# Reading the interface of a minibinder and a SnoaL-like protein

A methionine projects from a helix of the target, a SnoaL-like domain-containing protein from Bacteroidota, and two helices of a 65-residue minibinder close around it. All structures and binding effects here are computed predictions, not experimental results.

Target: MASLYSNPAEFKDPAFGLEAVPQTREEIAAKYQEMGEMFPDIKDEVVNVYPSGANHVVVEFVSSGSAPDGTKWSLPICTIFTVENGLITKDYTYYNNTPEE

Starting binder: QTLREAIKELFKEARDNPEEFKKKFKTPKDLYRELVKLRKKFGLPKYSRSVVILLNNIFKKLKSQ

The two are predicted to dock like this:
């Protein structure tokens, strides 16, 4: 999980604002743990994988789970991975973070 | 109490008292600030994808009423 990443790795996520944020392996592991604790049934389903050159992979997936009140949610996500020396060095994620859309 | 349990109570308030909830959280930004405040109380970082997901689902609840 976090062992797939360089230490640190650069993250972009709409929830973090516009800029890349460095994350240590400890911070990455804590992030995944928090998501699993908030959403115990969380599931990521890969829809498409697009290799791009030697160092990039674009992945389309759908993240889904249940809110604490039982409401089901689903979020299509696109992530661009940069891979160097067999490790993910950048994890740039894009999704709709607008409440009304 | 866990953060998840605190968030569940927030969903219950939105469901059971939607007009009072809308008075307290007039914009998505107001609710975002509350979610950040709750996370800080439990020692969690400000920024998380969970905040975006939770915000969207609370507002979906309010719109269905």
């Amino acid at each position: 999980m976090a062992s797939l990443y360089s230490n640190p790795a650069e993250f972009k996520d709409p929830a973090f604002g516009l800029e890349a944020v460095p994350q240590t392996r400890e911070e990455i592991a804590a992030k995944y743990q928090e998501m699993g604790e908030m959403f115990p049934d969380i599931k990521d389903e890969v829809v498409n994988v697009y290799p791009s050159g030697a160092n990039h992979v674009v992945v389309e997936f759908v993240s889904s789970g249940s809110a604490p009140d039982g409401t089901k949610w689903s979020l299509p996500i696109c992530t661009i991975f940069t891979v160097e020396n067999g490790l993910i060095t950048k994890d740039y994620t894009y999704y709709n973070n607008t409440p009304e859309e | 109490q866990t953060l998840r349990e605190a968030i569940k109570e927030l969903f219950k308030e939105a469901r059971d008292n939607p007009e009072e909830f809308k008075k307290k959280f007039k914009t998505p930004k107001d609710l975002y600030r509350e979610l950040v405040k709750l996370r800080k109380k439990f020692g969690l970082p400000k920024y998380s994808r969970s905040v975006v997901i939770l915000l969207n689902n609370i507002f979906k609840k309010l719109k269905s009423q």

Mutations are always in the binder. Each mutant is compared with the baseline, the best design so far.

## The target's tail and the binder's anchors

Q: Binder loop residue L44 has no lasting contact, while K63 on helix 4 forms a salt bridge with target E100. What do L44F and K63I do?

A: Predicted binding is far weaker. F44 meets target E34 and I63 meets E101, but these contacts with charged residues probably cannot replace an ion pair.

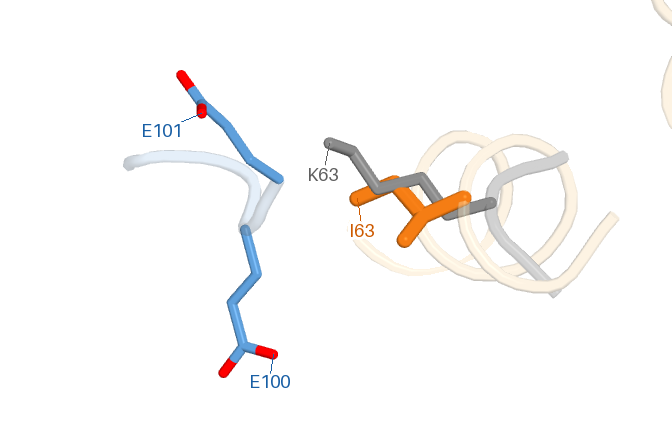
K63I beside target E100 and E101, with the old side chain gray, the new one orange and target residues blue. The close-ups each come from a single predicted structure, whose polar contacts are dashed; a bond that most other predictions lack is treated as absent in the text.

Q: R4 on helix 1 hydrogen-bonds to the backbone of target M38 and rests against M38, P40 and P68. N57 touches target W73, and K63 pairs with E100. How does R4K with N57I and K63Y fare?

A: It ranks far lower. I57 reaches target T71 and W73, but Y63 is disengaged and K4 only grazes the surface. Lysine keeps the charge yet apparently cannot reproduce arginine's hydrogen bond and broad packing.

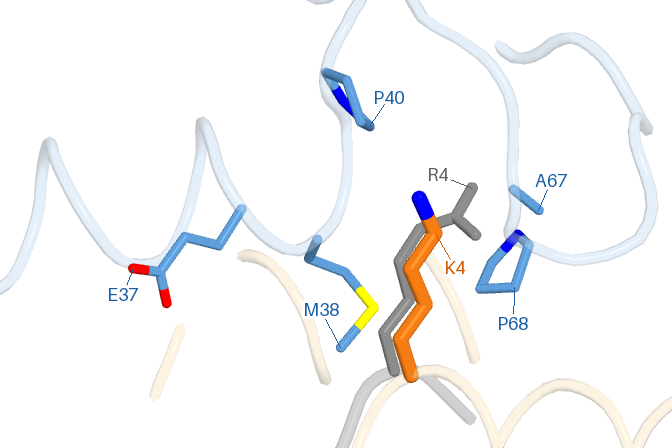
R4K with target E37, M38, P40, A67 and P68.

Q: P28 on helix 3 lies against target P99. What if P28L accompanies K63A, at the lysine paired with E100?

A: Predicted affinity falls steeply. L28 still meets P99, while A63 merely brushes target E101. The missing salt bridge may matter, as may replacing a rigid proline.

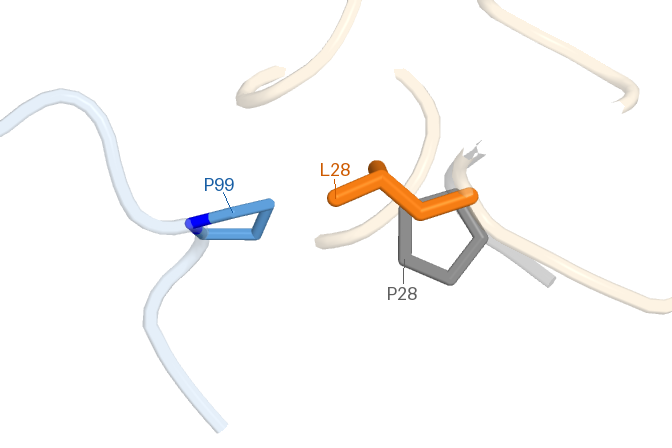
P28L beside target P99.

Q: R49 on helix 4 pairs with target D13 and lies along M35 and Y95. What follows from R49S plus K63R, at E100's partner?

A: The mutant ranks far lower, and its placement on the target is uncertain. K63R preserves charge, so suspicion falls on serine, which offers neither R49's charge nor its reach.

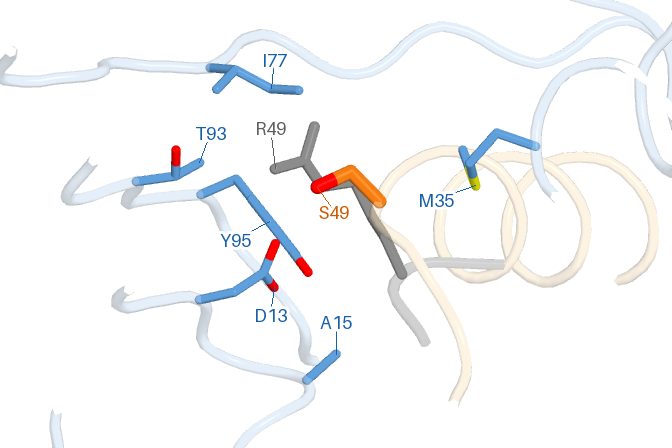
R49S, laid onto the earlier design's pose, near target D13, M35 and Y95.

## The target's loop around P68 and its neighbors

Q: F11 on helix 1 covers target A67, P68 and D69, while Y32 on helix 3 has no regular partner. What about F11L and Y32R?

A: Predicted binding is stronger, and this mutant becomes the baseline. L11 keeps P68 and D69, R32 skims target A15, and binder N57 now rests on T71. Leucine may fit this loop better, though either mutation could be responsible.

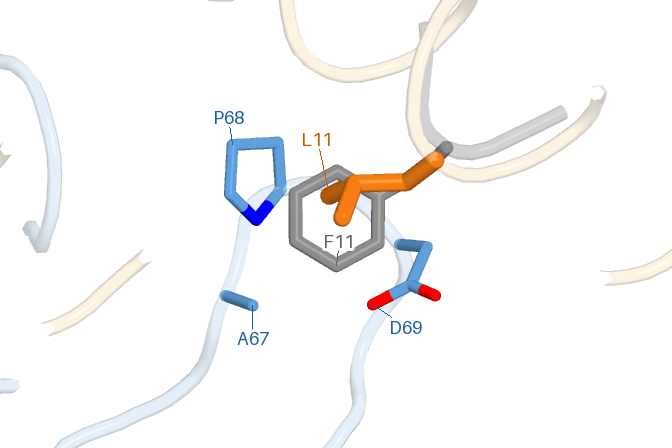
F11L with target A67, P68 and D69.

Q: I7 on helix 1 touches target M38 and P68, and N57 touches T71. How do I7L and N57V compare?

A: Together they rank far lower. V57 spans target A67, T71 and W73, but L7 disengages, and binder L3 and R4 lose their M38 contact and hydrogen bond, respectively. Helix 1 appears to sit less well.

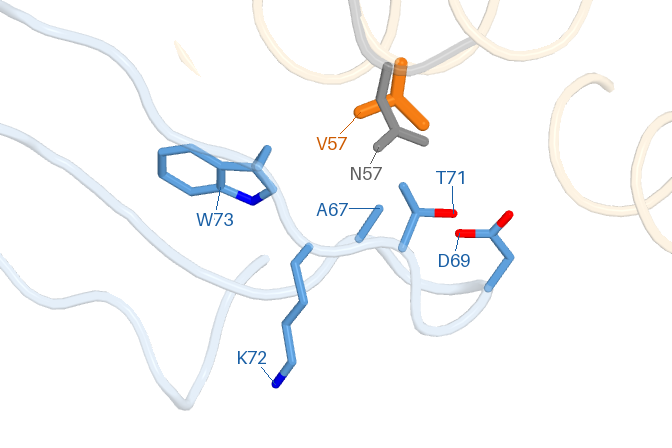
N57V near target A67, T71 and W73.

Q: In this baseline, L44 touches target E34, and I53 on helix 4 nestles against F39 and W73. What do L44H and I53M bring?

A: Predicted affinity is much lower. H44 loses E34, while M53 adds target M35 and L75. The binder shifts and R4's backbone hydrogen bond disappears, so the longer methionine may gain its contacts by displacing helix 1.

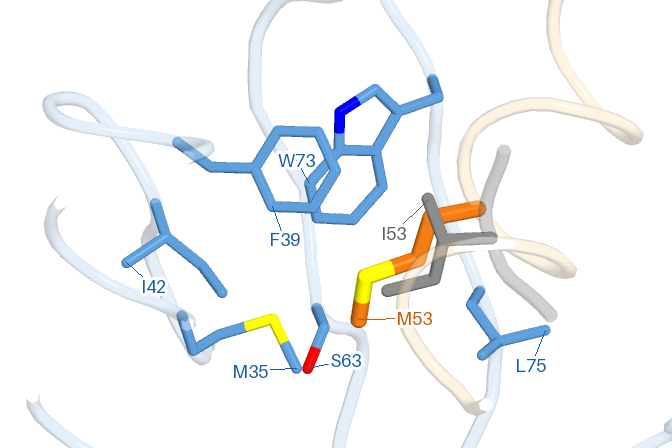
I53M among target M35, F39, W73 and L75.

Q: N57 rests on target T71, K61 bonds to both D69 and T71, and K63 now only grazes E100 and E101. What is the effect of N57V, K61L and K63R?

A: The mutant ranks far below the baseline. V57 again spreads across the surface, R63 hardly reaches E100, and R4's backbone bond is lost. Leucine at 61 can form neither a salt bridge nor a side-chain hydrogen bond, a likely cost.

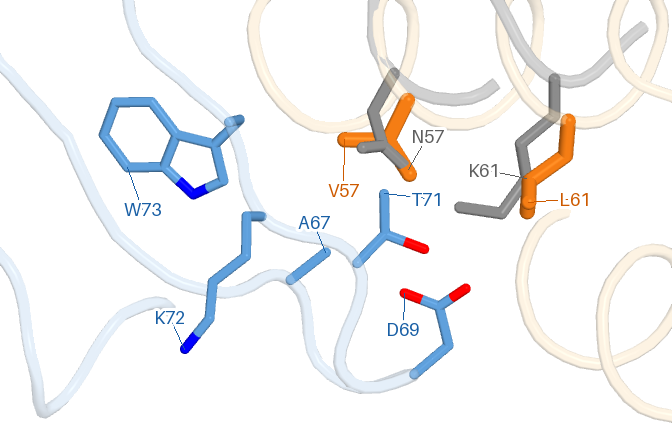
N57V and K61L near target A67, D69, T71 and W73.

## The binder's loop and adjoining helices

Q: Loop residue Y47 lies on target A15 and F16. On helix 4, L54 contacts M38 and F39, and L55 brushes P99. How do Y47F, L54A and L55G perform?

A: Predicted binding weakens sharply. F47 retains both partners, but A54 scarcely reaches F39 and G55 has no steady partner. Lost hydrophobic packing and glycine's tendency to loosen helices are plausible causes.

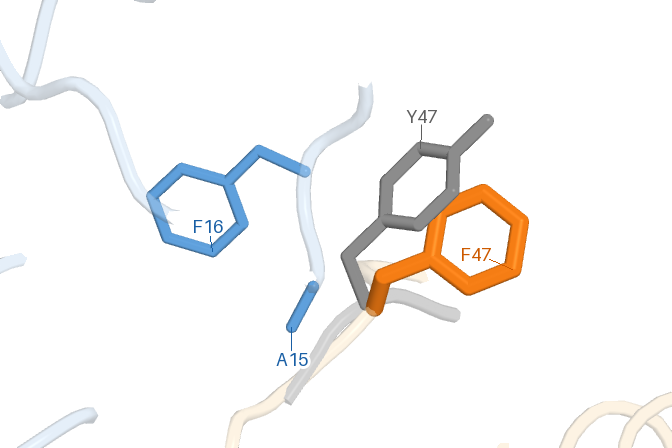
Y47F against target A15 and F16.

Q: R39 on helix 3 pairs with target E34, Y47 covers A15 and F16, and V52 touches A15, Y95 and N97. What happens with R39V, Y47L and V52L?

A: This combination ranks far lower. The salt bridge vanishes, L47 makes only glancing contact, and L52 loses Y95. Each loss could contribute.

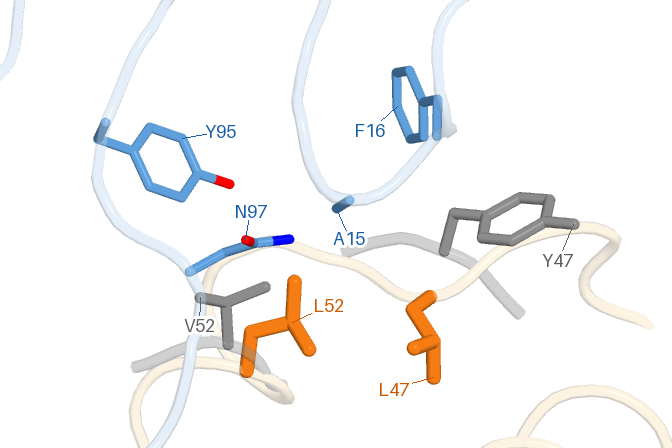
V52L and Y47L with target A15, F16, Y95 and N97.

Q: R4 bonds to the backbone of target M38, and K61 to D69 and T71. Where do R4L and K61N leave the design?

A: Its predicted affinity is far lower. L4 is out of contact, and N61 only just reaches its partners. Both sites seem to suit long, positively charged hydrogen-bond donors.

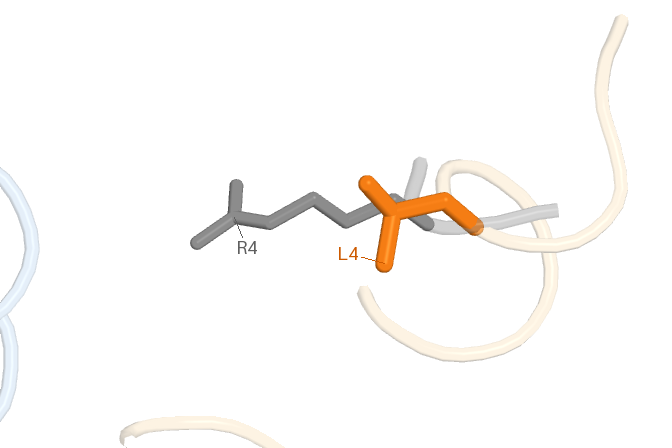
R4L, with the old binder laid onto the new pose and no target residue close enough to draw.

Q: L11 contacts target P68 and D69, loop residue S48 hydrogen-bonds to E34, and N56 lies against P99. What comes of L11V, S48E and N56H?

A: The mutant ranks much lower and has no reliable modelled placement. Glutamate at 48 could repel target E34, but without a dependable structure that remains conjecture.

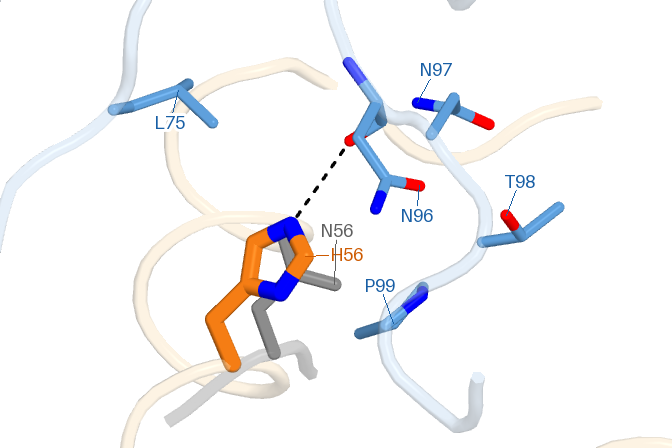
N56H near target N96, N97, T98 and P99.

Q: K24 on helix 2 has no target partner, P28 meets P99, and Y47 covers A15 and F16. What do K24R, P28K and Y47R change?

A: Predicted affinity is higher, making this the new baseline. R47 lies along target F16 and hydrogen-bonds to its backbone, and binder N57 gains a hydrogen bond to T71. R24 stays unengaged, while K28 skims N97 through P99. Arginine's combination of packing and bonding may explain the gain, although it is not tested alone.

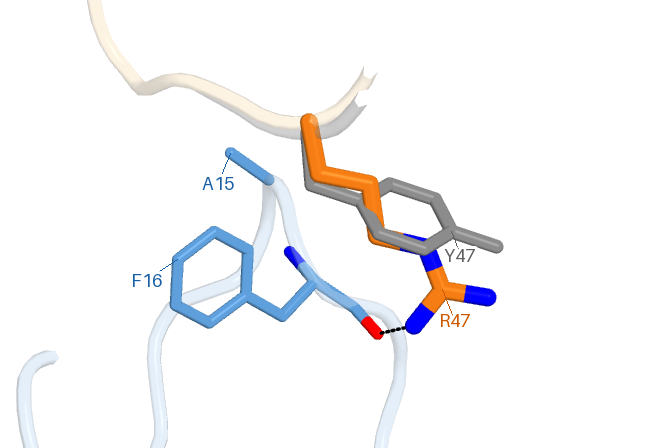
Y47R beside target A15 and F16.

Q: K29 on helix 3 makes no lasting contact, while R39 pairs with target E34. How do K29R and R39L rank?

A: Far lower. R29 finds no partner, L39 only brushes E34, and N57's hydrogen bond goes. As with R39V, removing the charge opposite E34 is a likely penalty.

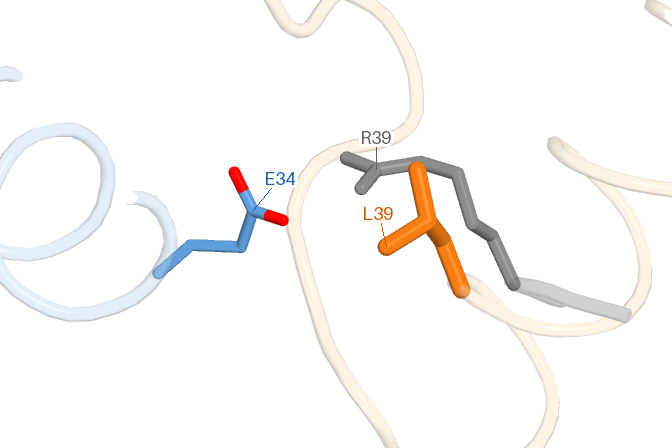
R39L beside target E34.

## Where helices 1 and 4 meet the target

Q: N57 hydrogen-bonds to target T71, and nearby F59 has no settled contact. What is the result of N57T and F59W?

A: The mutant ranks higher and takes over as baseline. T57 rests on T71 without the hydrogen bond, and W59 grazes target E100. These contacts do not explain the gain.

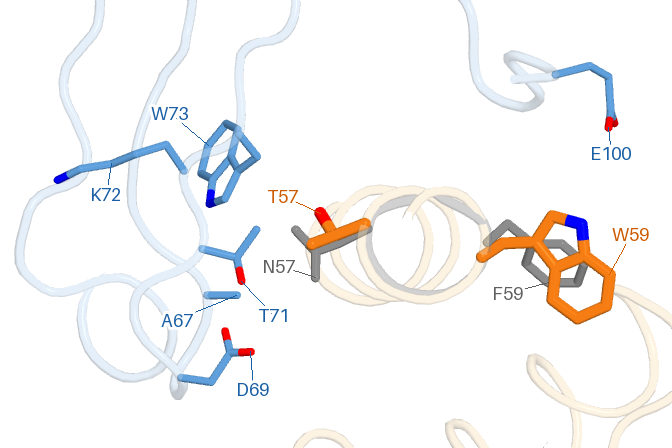
N57T and F59W with target T71, W73 and E100.

Q: L3 touches target M38, L11 contacts P68 and D69, and R47 bonds to F16's backbone. What about L3F with the reversions L11F and R47Y?

A: Predicted binding is weaker. F3 keeps M38, F11 trades P68 for A67, and Y47 touches F16 without the hydrogen bond. This fits the earlier gains with L11 and R47, though F3 may share the cost.

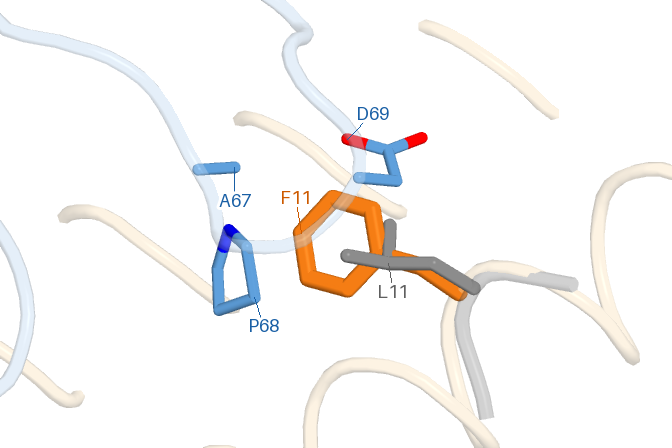
L11F with target A67, P68 and D69.

## What this target wants

The best design carries F11L, K24R, P28K, Y32R, Y47R, N57T and F59W. It ranks far higher than the start, and its interface is predicted with confidence.

Final binder: QTLREAIKELLKEARDNPEEFKKRFKTKKDLRRELVKLRKKFGLPKRSRSVVILLNTIWKKLKSQ

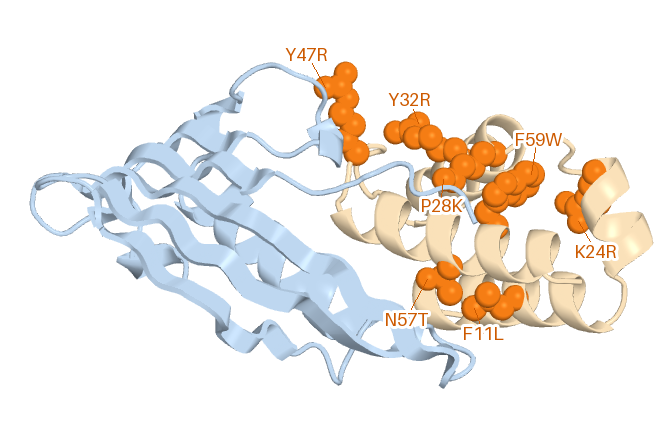
The final complex, with the target pale blue, the binder pale orange and side chains that differ from the start as orange spheres.

Every mutant combines mutations, so individual preferences are inferences. The predictions favor aliphatic side chains at binder L3, I7, L11, I53 and L54, covering target M38, F39, P68 and W73. Around them, they favor positive charges: R39 opposite target E34, R49 opposite D13, K61 opposite D69, and K28, which pairs with E100 in the final model.

Arginines at binder positions 4 and 47 supply both packing and hydrogen bonds to the target's backbone. Small polar residues suit the rest: S48 and S50 bond to target E34, and T57 sits against T71.

The predictions argue against stripping these charges, placing an acid near E34, shrinking L54, or adding hydrophobic contacts at the expense of helix 1's hold on M38.